Tuning an antibody against a lipocalin-like protein

The target is a lipocalin-like domain-containing protein from Hyphomicrobiales.

Target sequence: MKSIRVVVALAAGLLSTAAAHAGGVPDLTGTWKLADQAFAASRVGSGNKYFGTLPKPAFGTPDQAFVYTIDKQDGRAFYGTATGPNGKSEVEVGVVRFDNNTFLMSSDSGTVQGRILGKKKIEICWTDALPSWNAVSCGLYKKVK

Starting antibody Fv, with each chain numbered sequentially: VH: EVKLLESGPGLVAPSESLSITCTISGFSLTSNHVSWIRQPPGKGLEWLGVIWSDGDTDFNSLFKSRLSITRDNSKSQVFLEMDSLQTDDTAMYYCAKEEELIPFAYWGQGTSVTVSS VL: EIVMTQSPKFMSTSIGDRVNITCKATQNVLSFVTWYQQKPGQSPQALIFLASKRNTGVPARFTGSGSGTDFTLTINNVKSEDLADYFCLQEQPNTETFGSGTKLEIK

Modelled complex:
């Protein structure tokens, strides 16, 4: 009932970012470099492998050069790595959500709620919630490769 | 060091086509994005379009029907083509390179194009 | 399509003054705004990127602020070499839009 008319009406709508052409699933493969970040943490334990010890509660952006590299995508599912400025990395697995505009990722260091802003721009909001600490970051990323 | 140099025809008759070449050095077109921007005399800047490192293109919607951007990676050249020129297409035409987080971090010196009979 | 409304169009100021130039976007552009300076007879040069980050070599008297739809370039302690046109740029997902420009003159 709504497949043809909704797709035509939604050429700018539900799949609507400049990255979503022809109604297909957005392609997130590539290398994404952190452009801007907002950060907050409550530090009870030692943090994680990227941030170390912070006063609690803490605001402000650590001077970190995070990179996400999405290596492979099969339909909505994808995987890659997150690499911190200290060279440490971890596997990220993720899915593009059914709105074709948001995505999720998971790793050893927490979860991500992502938003596709355009062909070469995404937002990654990372959360880590453990008994020993809580942290949240939203970063704006630009595709560089 | 990064350099961009525009080369164009100078004078073009109305209704004809414009072809401008951007010759680059100090970087690779397969690893960088190149944009075209113009500036009419005494006026502001207008972004025309971009060729991305993967060869994909995007254009300002106001000019999209008249524009083509292509490249020759082996010659380190990017080409702007614009059809159906009118006198209000008279402008300085620039190519520019993005530095990862800074759009148009490096600019050529520009080439002047006058559309006149 | 996003429109960047830049003001003022023209400003005459004295050495040592503080100048504010503003840009308003018709839609939320997050922090994807860059400020350019174009001196007479020259190509534009990037001053501020991501709304508030200074490009290499740009004096500290140039600052940028704002997010979302409202952005400001501030020039503190204006100097004679600041005579230029100033432009904002937004980076919407796949397209770029410049503000109309501000011509800064020094009395």

All structures here are computed, and every gain or loss in binding is a prediction rather than a measurement.

What happens when light Phe32 is swapped to Asn? Predicted affinity is lower. Phe32, in CDR-L1, rests against the target's Lys121, Leu140 and Lys142, and with Asn the model finds no reliable binding position. A small polar group probably cannot replace a ring lying against leucine and the greasy stems of lysines. The starting design remains the template, the best so far.

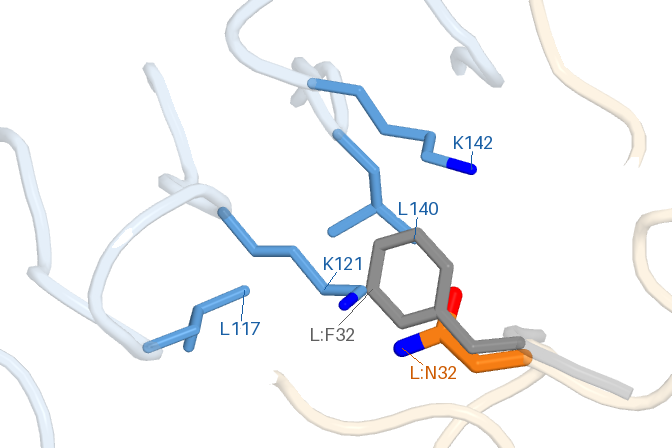
Light Phe32 to Asn, overlaid on the earlier pose, with the old side chain gray, the new one orange, and target Leu117, Lys121, Leu140 and Lys142 blue. Each close-up shows one of several predicted models, with close polar atoms joined by dashes; the description keeps to bonds found in a majority of the models.

How about light Leu30 to Tyr with light Lys53 to Arg? This candidate is expected to be a stronger binder. Leu30 touched the target's Leu140, whereas Tyr also reaches Leu117 and hydrogen bonds to Arg115. In CDR-L2, Lys53 only grazed the target's Ala35, while Arg hydrogen bonds to its backbone. Either swap could be responsible, and both enter the template.

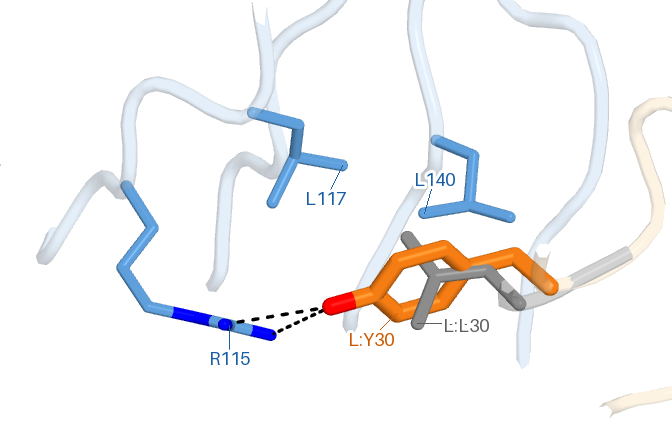
Light Leu30 to Tyr beside target Arg115, Leu117 and Leu140.

What do heavy Asp58 to Trp and heavy Pro103 to Tyr do? They are expected to hurt badly. Asp58, in CDR-H2, formed a salt bridge with the target's Lys119, and Pro103, in CDR-H3, brushed its Lys142. The candidate cannot be placed with confidence. Two large rings may crowd the interface or reshape the loops.

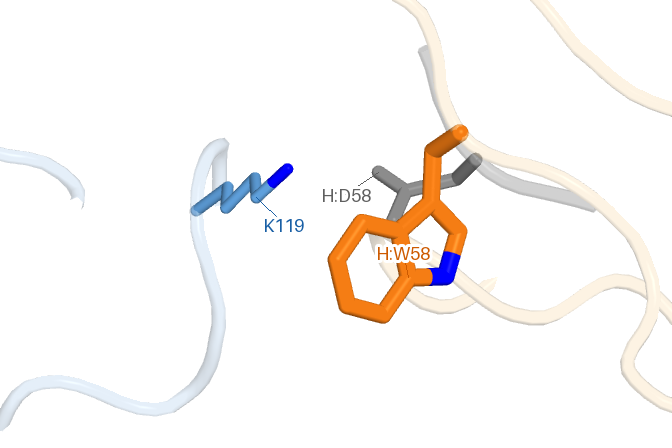
Heavy Asp58 to Trp near target Lys119, overlaid on the earlier pose.

What if heavy Glu100 goes to Gly and light Arg53 back to Lys? Predicted affinity falls sharply, and no dependable pose emerges. The swaps remove Glu100's salt bridge to the target's Lys33 and the arginine that bonded to its Ala35. Since the starting design docked with Lys53, suspicion leans toward the glycine.

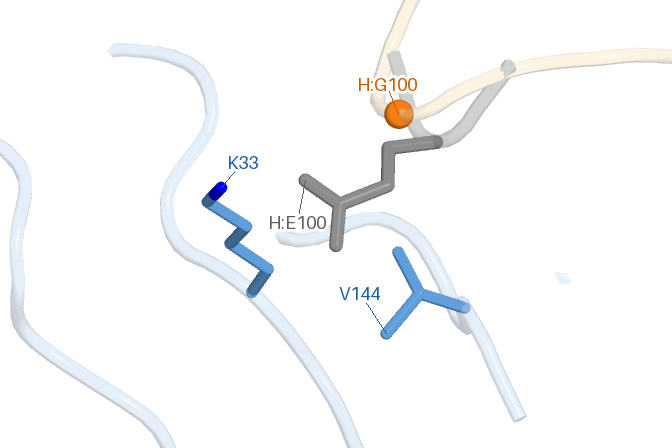
Heavy Glu100 to Gly near target Lys33 and Val144, overlaid on the earlier pose.

How does heavy Ser31 to Lys fare with light Phe32 to Leu? A much weaker binder is expected, and its placement is uncertain. Ser31, in CDR-H1, had no lasting target contact. Leu may cover Phe32's patch less well than a flat ring, though adding a positive charge against this lysine-rich site could also cost something.

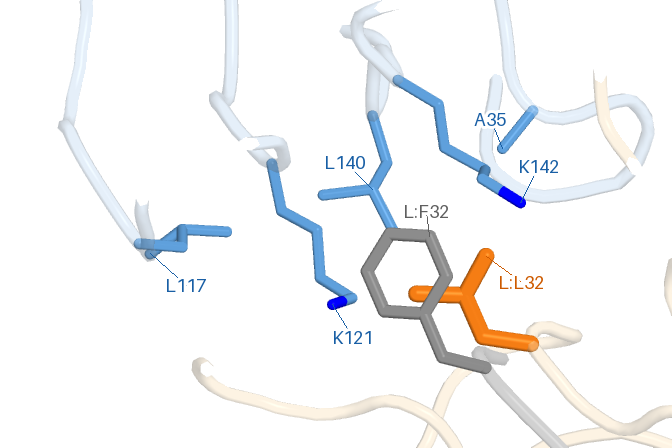
Light Phe32 to Leu among target Ala35, Leu117, Lys121, Leu140 and Lys142.

And light Tyr30 to Met with light Phe32 to Ile? Predicted affinity is far lower, with no trustworthy pose. Both rings that met the target's Leu140 are gone, as is the hydroxyl that could bond to its Arg115. Hydrophobic character alone seems insufficient in this loop.

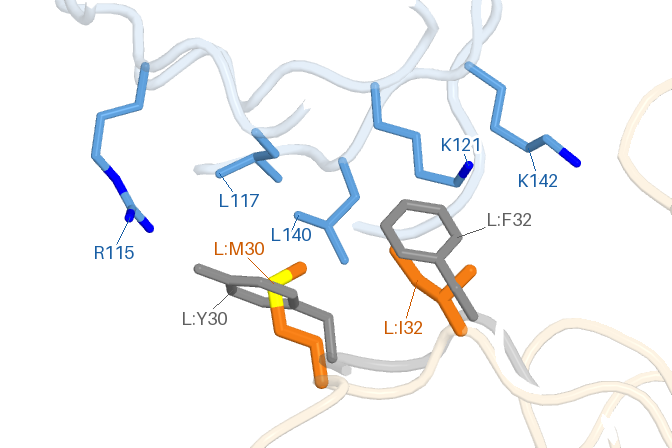
Light Tyr30 to Met and Phe32 to Ile, overlaid on the earlier pose, near target Arg115, Leu117, Lys121, Leu140 and Lys142.

What comes of heavy Asp58 to Asn plus light Phe32 to His? The pair is expected to hurt greatly, and the model cannot settle on a complex. Asn lacks the charge that paired with the target's Lys119. His keeps a ring, but a smaller, more polar one, which probably suits Phe32's patch poorly.

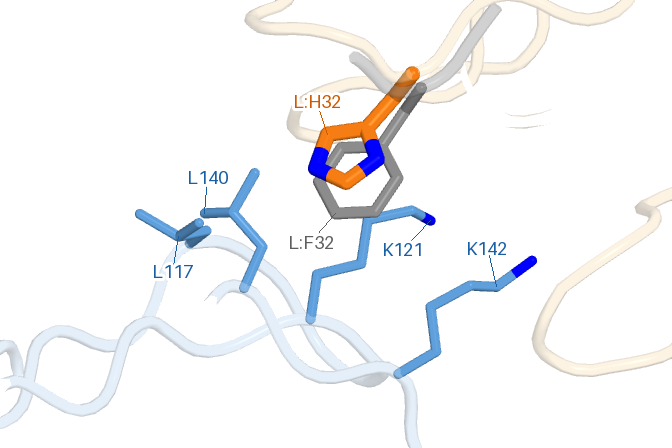
Light Phe32 to His, overlaid on the earlier pose, near target Leu117, Lys121, Leu140 and Lys142.

What about light Tyr30 to Arg and light Arg53 to Gln? This candidate is expected to be a far weaker binder, and its docking is unresolved. It replaces the residues that hydrogen bonded to the target's Arg115 and Ala35, and Arg30 may be repelled by Arg115. The template stands.

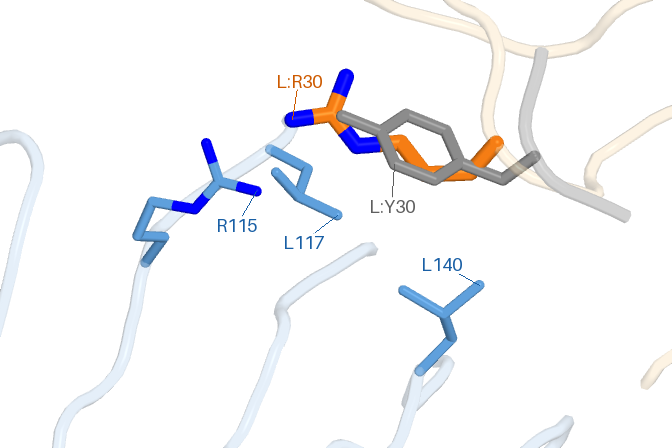
Light Tyr30 to Arg beside target Arg115, Leu117 and Leu140.

Does light Pro93 to Gly make a difference? It is expected to help. Both versions of this CDR-L3 residue only skim the target's Leu117, Gly118 and Lys121, and light Asn94 even loses its packing against target Gly118. The contacts do not explain the gain, though glycine may let the backbone relax. Gly93 joins the template.

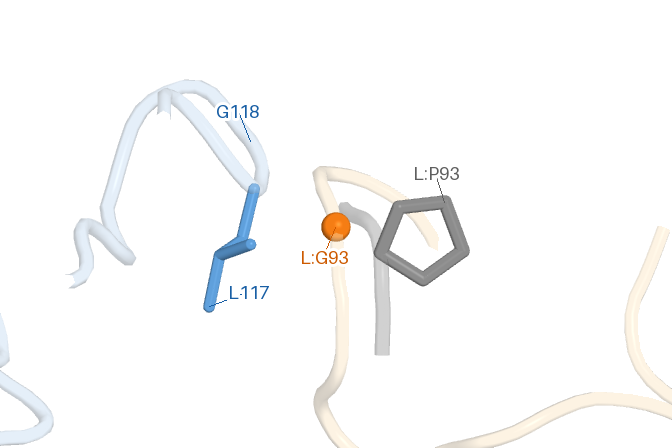
Light Pro93 to Gly next to target Leu117 and Gly118.

What follows from light Gln92 to Ser and light Asn94 to Asp? Predicted affinity is higher. Ser gives up Gln92's hydrogen bond to the backbone of the target's Leu117. Asp keeps Asn94's packing and backbone hydrogen bond at target Lys119 and adds contact with Gly118, while heavy Asp54 gains a salt bridge to target Lys120. Extra negative charge plausibly suits this lysine-bearing loop, but neither swap is tested alone. Both are kept.

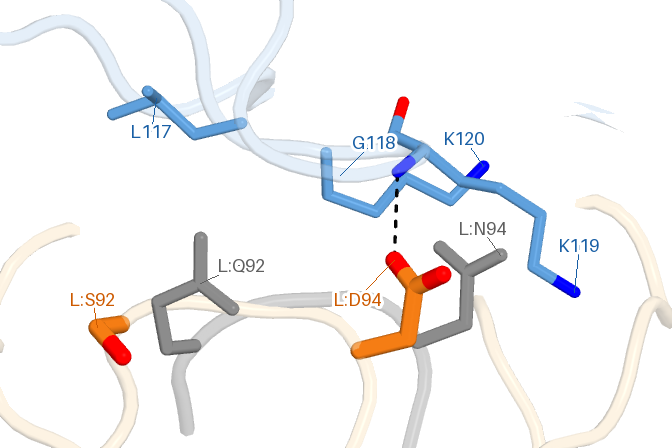
Light Asn94 to Asp and Gln92 to Ser beside target Leu117, Gly118, Lys119 and Lys120.

What does light Tyr30 to Asp do? A weaker binder is expected. Asp still touches the target's Leu140 but loses Leu117 and Arg115, forming no salt bridge with the arginine. Heavy Asp54 also lets go of target Lys120. Tyrosine's reach and packing surface appear to matter more here than complementary charge.

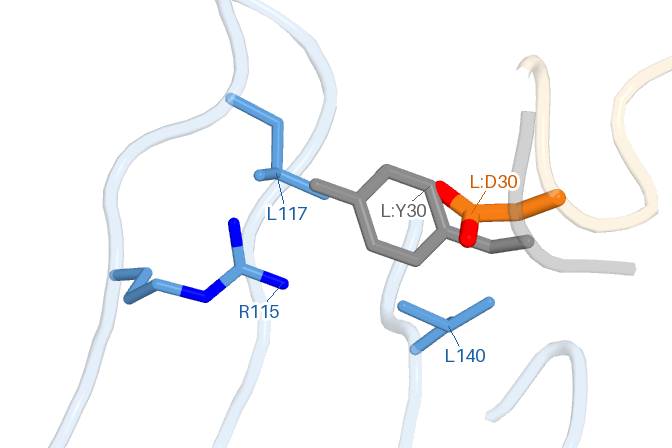
Light Tyr30 to Asp near target Arg115, Leu117 and Leu140.

How do heavy Asp54 to Arg and light Arg53 to Phe turn out? Together they are expected to hurt. Arg54 trades the salt bridge with the target's Lys120 for a hydrogen bond to its Thr29, and heavy Asp56 shifts from target Lys119 to Lys120. Phe53 cannot donate the hydrogen bond to target Ala35 and finds no stable contact. Either loss could account for the drop.

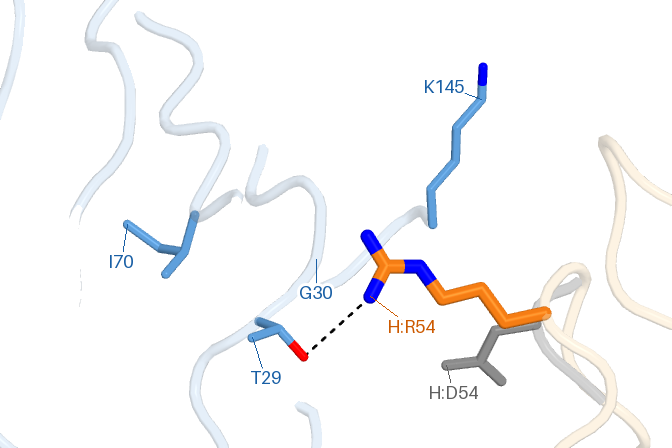
Heavy Asp54 to Arg, with the old binder overlaid on the new pose, near target Thr29, Gly30, Ile70 and Lys145.

What if light Tyr30 becomes Phe and light Ser92 becomes Asp? Predicted affinity is much lower. Phe retains the target's Leu117 and Leu140 but has no hydroxyl for Arg115. Asp92, like Ser, hardly meets target Leu117 and Lys121, so its charge finds no partner. Elsewhere, light Phe32 slips off target Lys142 and heavy Asp54 off Lys120. The hydroxyl may matter, but Asp92 could share the blame.

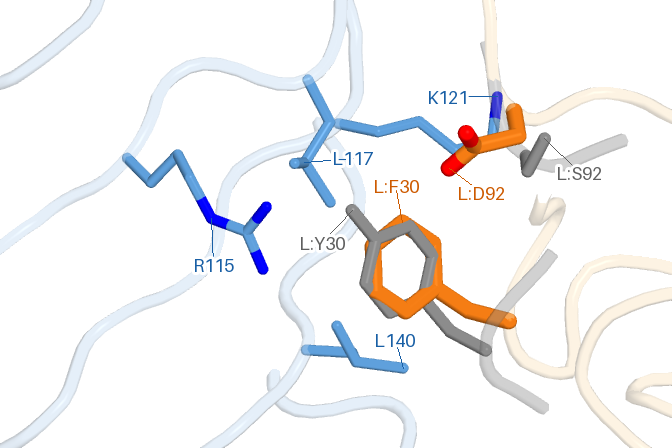
Light Tyr30 to Phe and Ser92 to Asp near target Arg115, Leu117, Lys121 and Leu140.

Where do heavy Asp58 to Ala and heavy Phe104 to Met lead? The candidate is expected to be a stronger binder. Ala abandons the salt bridge to the target's Lys119, and neither Phe nor Met at 104 steadily touches the target. Heavy His33 gains a hydrogen bond to the backbone of target Lys143, while heavy Glu100 loses contact with Val144. The benefit may be indirect, and the Asp58 bridge looks dispensable, so its loss alone is unlikely to explain the earlier Trp and Asn results. Both swaps go into the template.

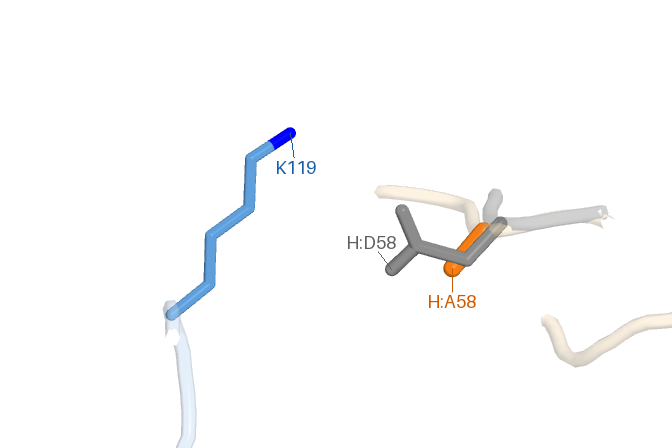
Heavy Asp58 to Ala beside target Lys119.

What is the effect of heavy Glu98 to Asp with light Gly93 to Trp? Predicted affinity is lower. Asp, one carbon shorter, loses Glu98's salt bridge to the target's Lys142. Trp lies against target Leu117, but the backbone hydrogen bond that Gly93 makes to target Lys121 in the template disappears. The new packing apparently does not repay these losses.

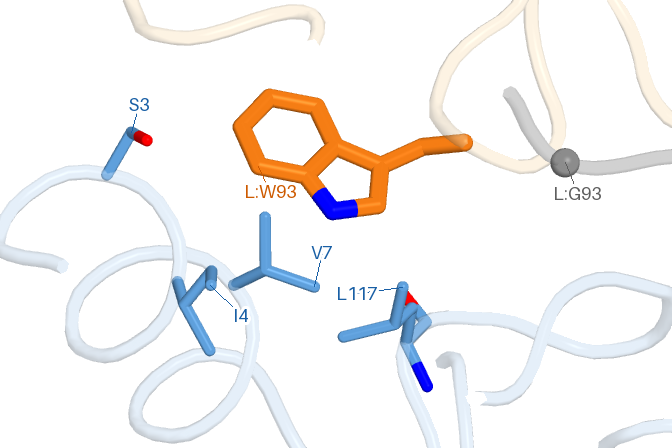
Light Gly93 to Trp with target Ser3, Ile4, Val7 and Leu117.

The best design overall is therefore the template carrying heavy Ala58 and Met104 and light Tyr30, Arg53, Ser92, Gly93 and Asp94. It is expected to be a much stronger binder than the start, with moderate confidence in its modelled interface.

Final sequence: VH: EVKLLESGPGLVAPSESLSITCTISGFSLTSNHVSWIRQPPGKGLEWLGVIWSDGDTAFNSLFKSRLSITRDNSKSQVFLEMDSLQTDDTAMYYCAKEEELIPMAYWGQGTSVTVSS VL: EIVMTQSPKFMSTSIGDRVNITCKATQNVYSFVTWYQQKPGQSPQALIFLASRRNTGVPARFTGSGSGTDFTLTINNVKSEDLADYFCLQESGDTETFGSGTKLEIK

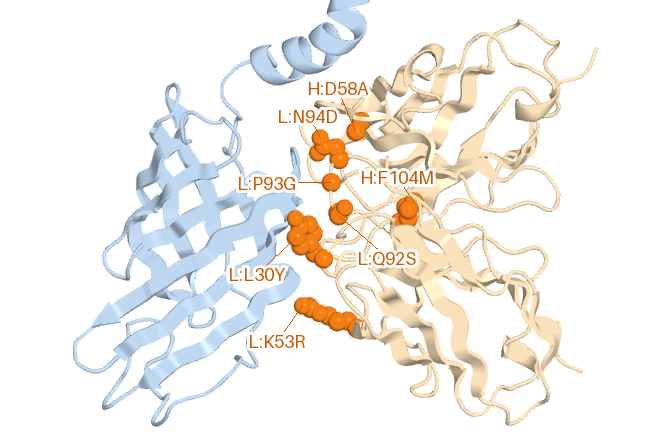
The final complex, with the target pale blue, the binder pale orange and side chains that differ from the start as orange spheres.

Against this target, the predictions favor aromatic packing surrounded by acids that reach its lysines. Light Phe32 covers the target's Lys121, Leu140 and Lys142, and light Tyr30 spans its Leu117 and Leu140 while bonding to Arg115. Among the acids, heavy Asp54 pairs with target Lys120, heavy Asp56 with Lys119, heavy Glu100 with Lys33, heavy Glu98 with Lys142, and light Glu91 with Lys121 and Lys142. Around target Ala35, the preferred design has heavy Leu101 and light Leu50 for packing and light Arg53 as a hydrogen bond donor. In CDR-L3, it has small residues at 92 and 93, followed by Asp94.

The predictions argue against replacing either CDR-L1 aromatic and, less directly, against shortening or reversing the acids at heavy 54, 98 and 100, or adding bulk at heavy 58 and light 93. Negative charge is not favored everywhere: candidates with Asp at light 30 or 92 are expected to be weaker binders, and the best design does without it at heavy 58.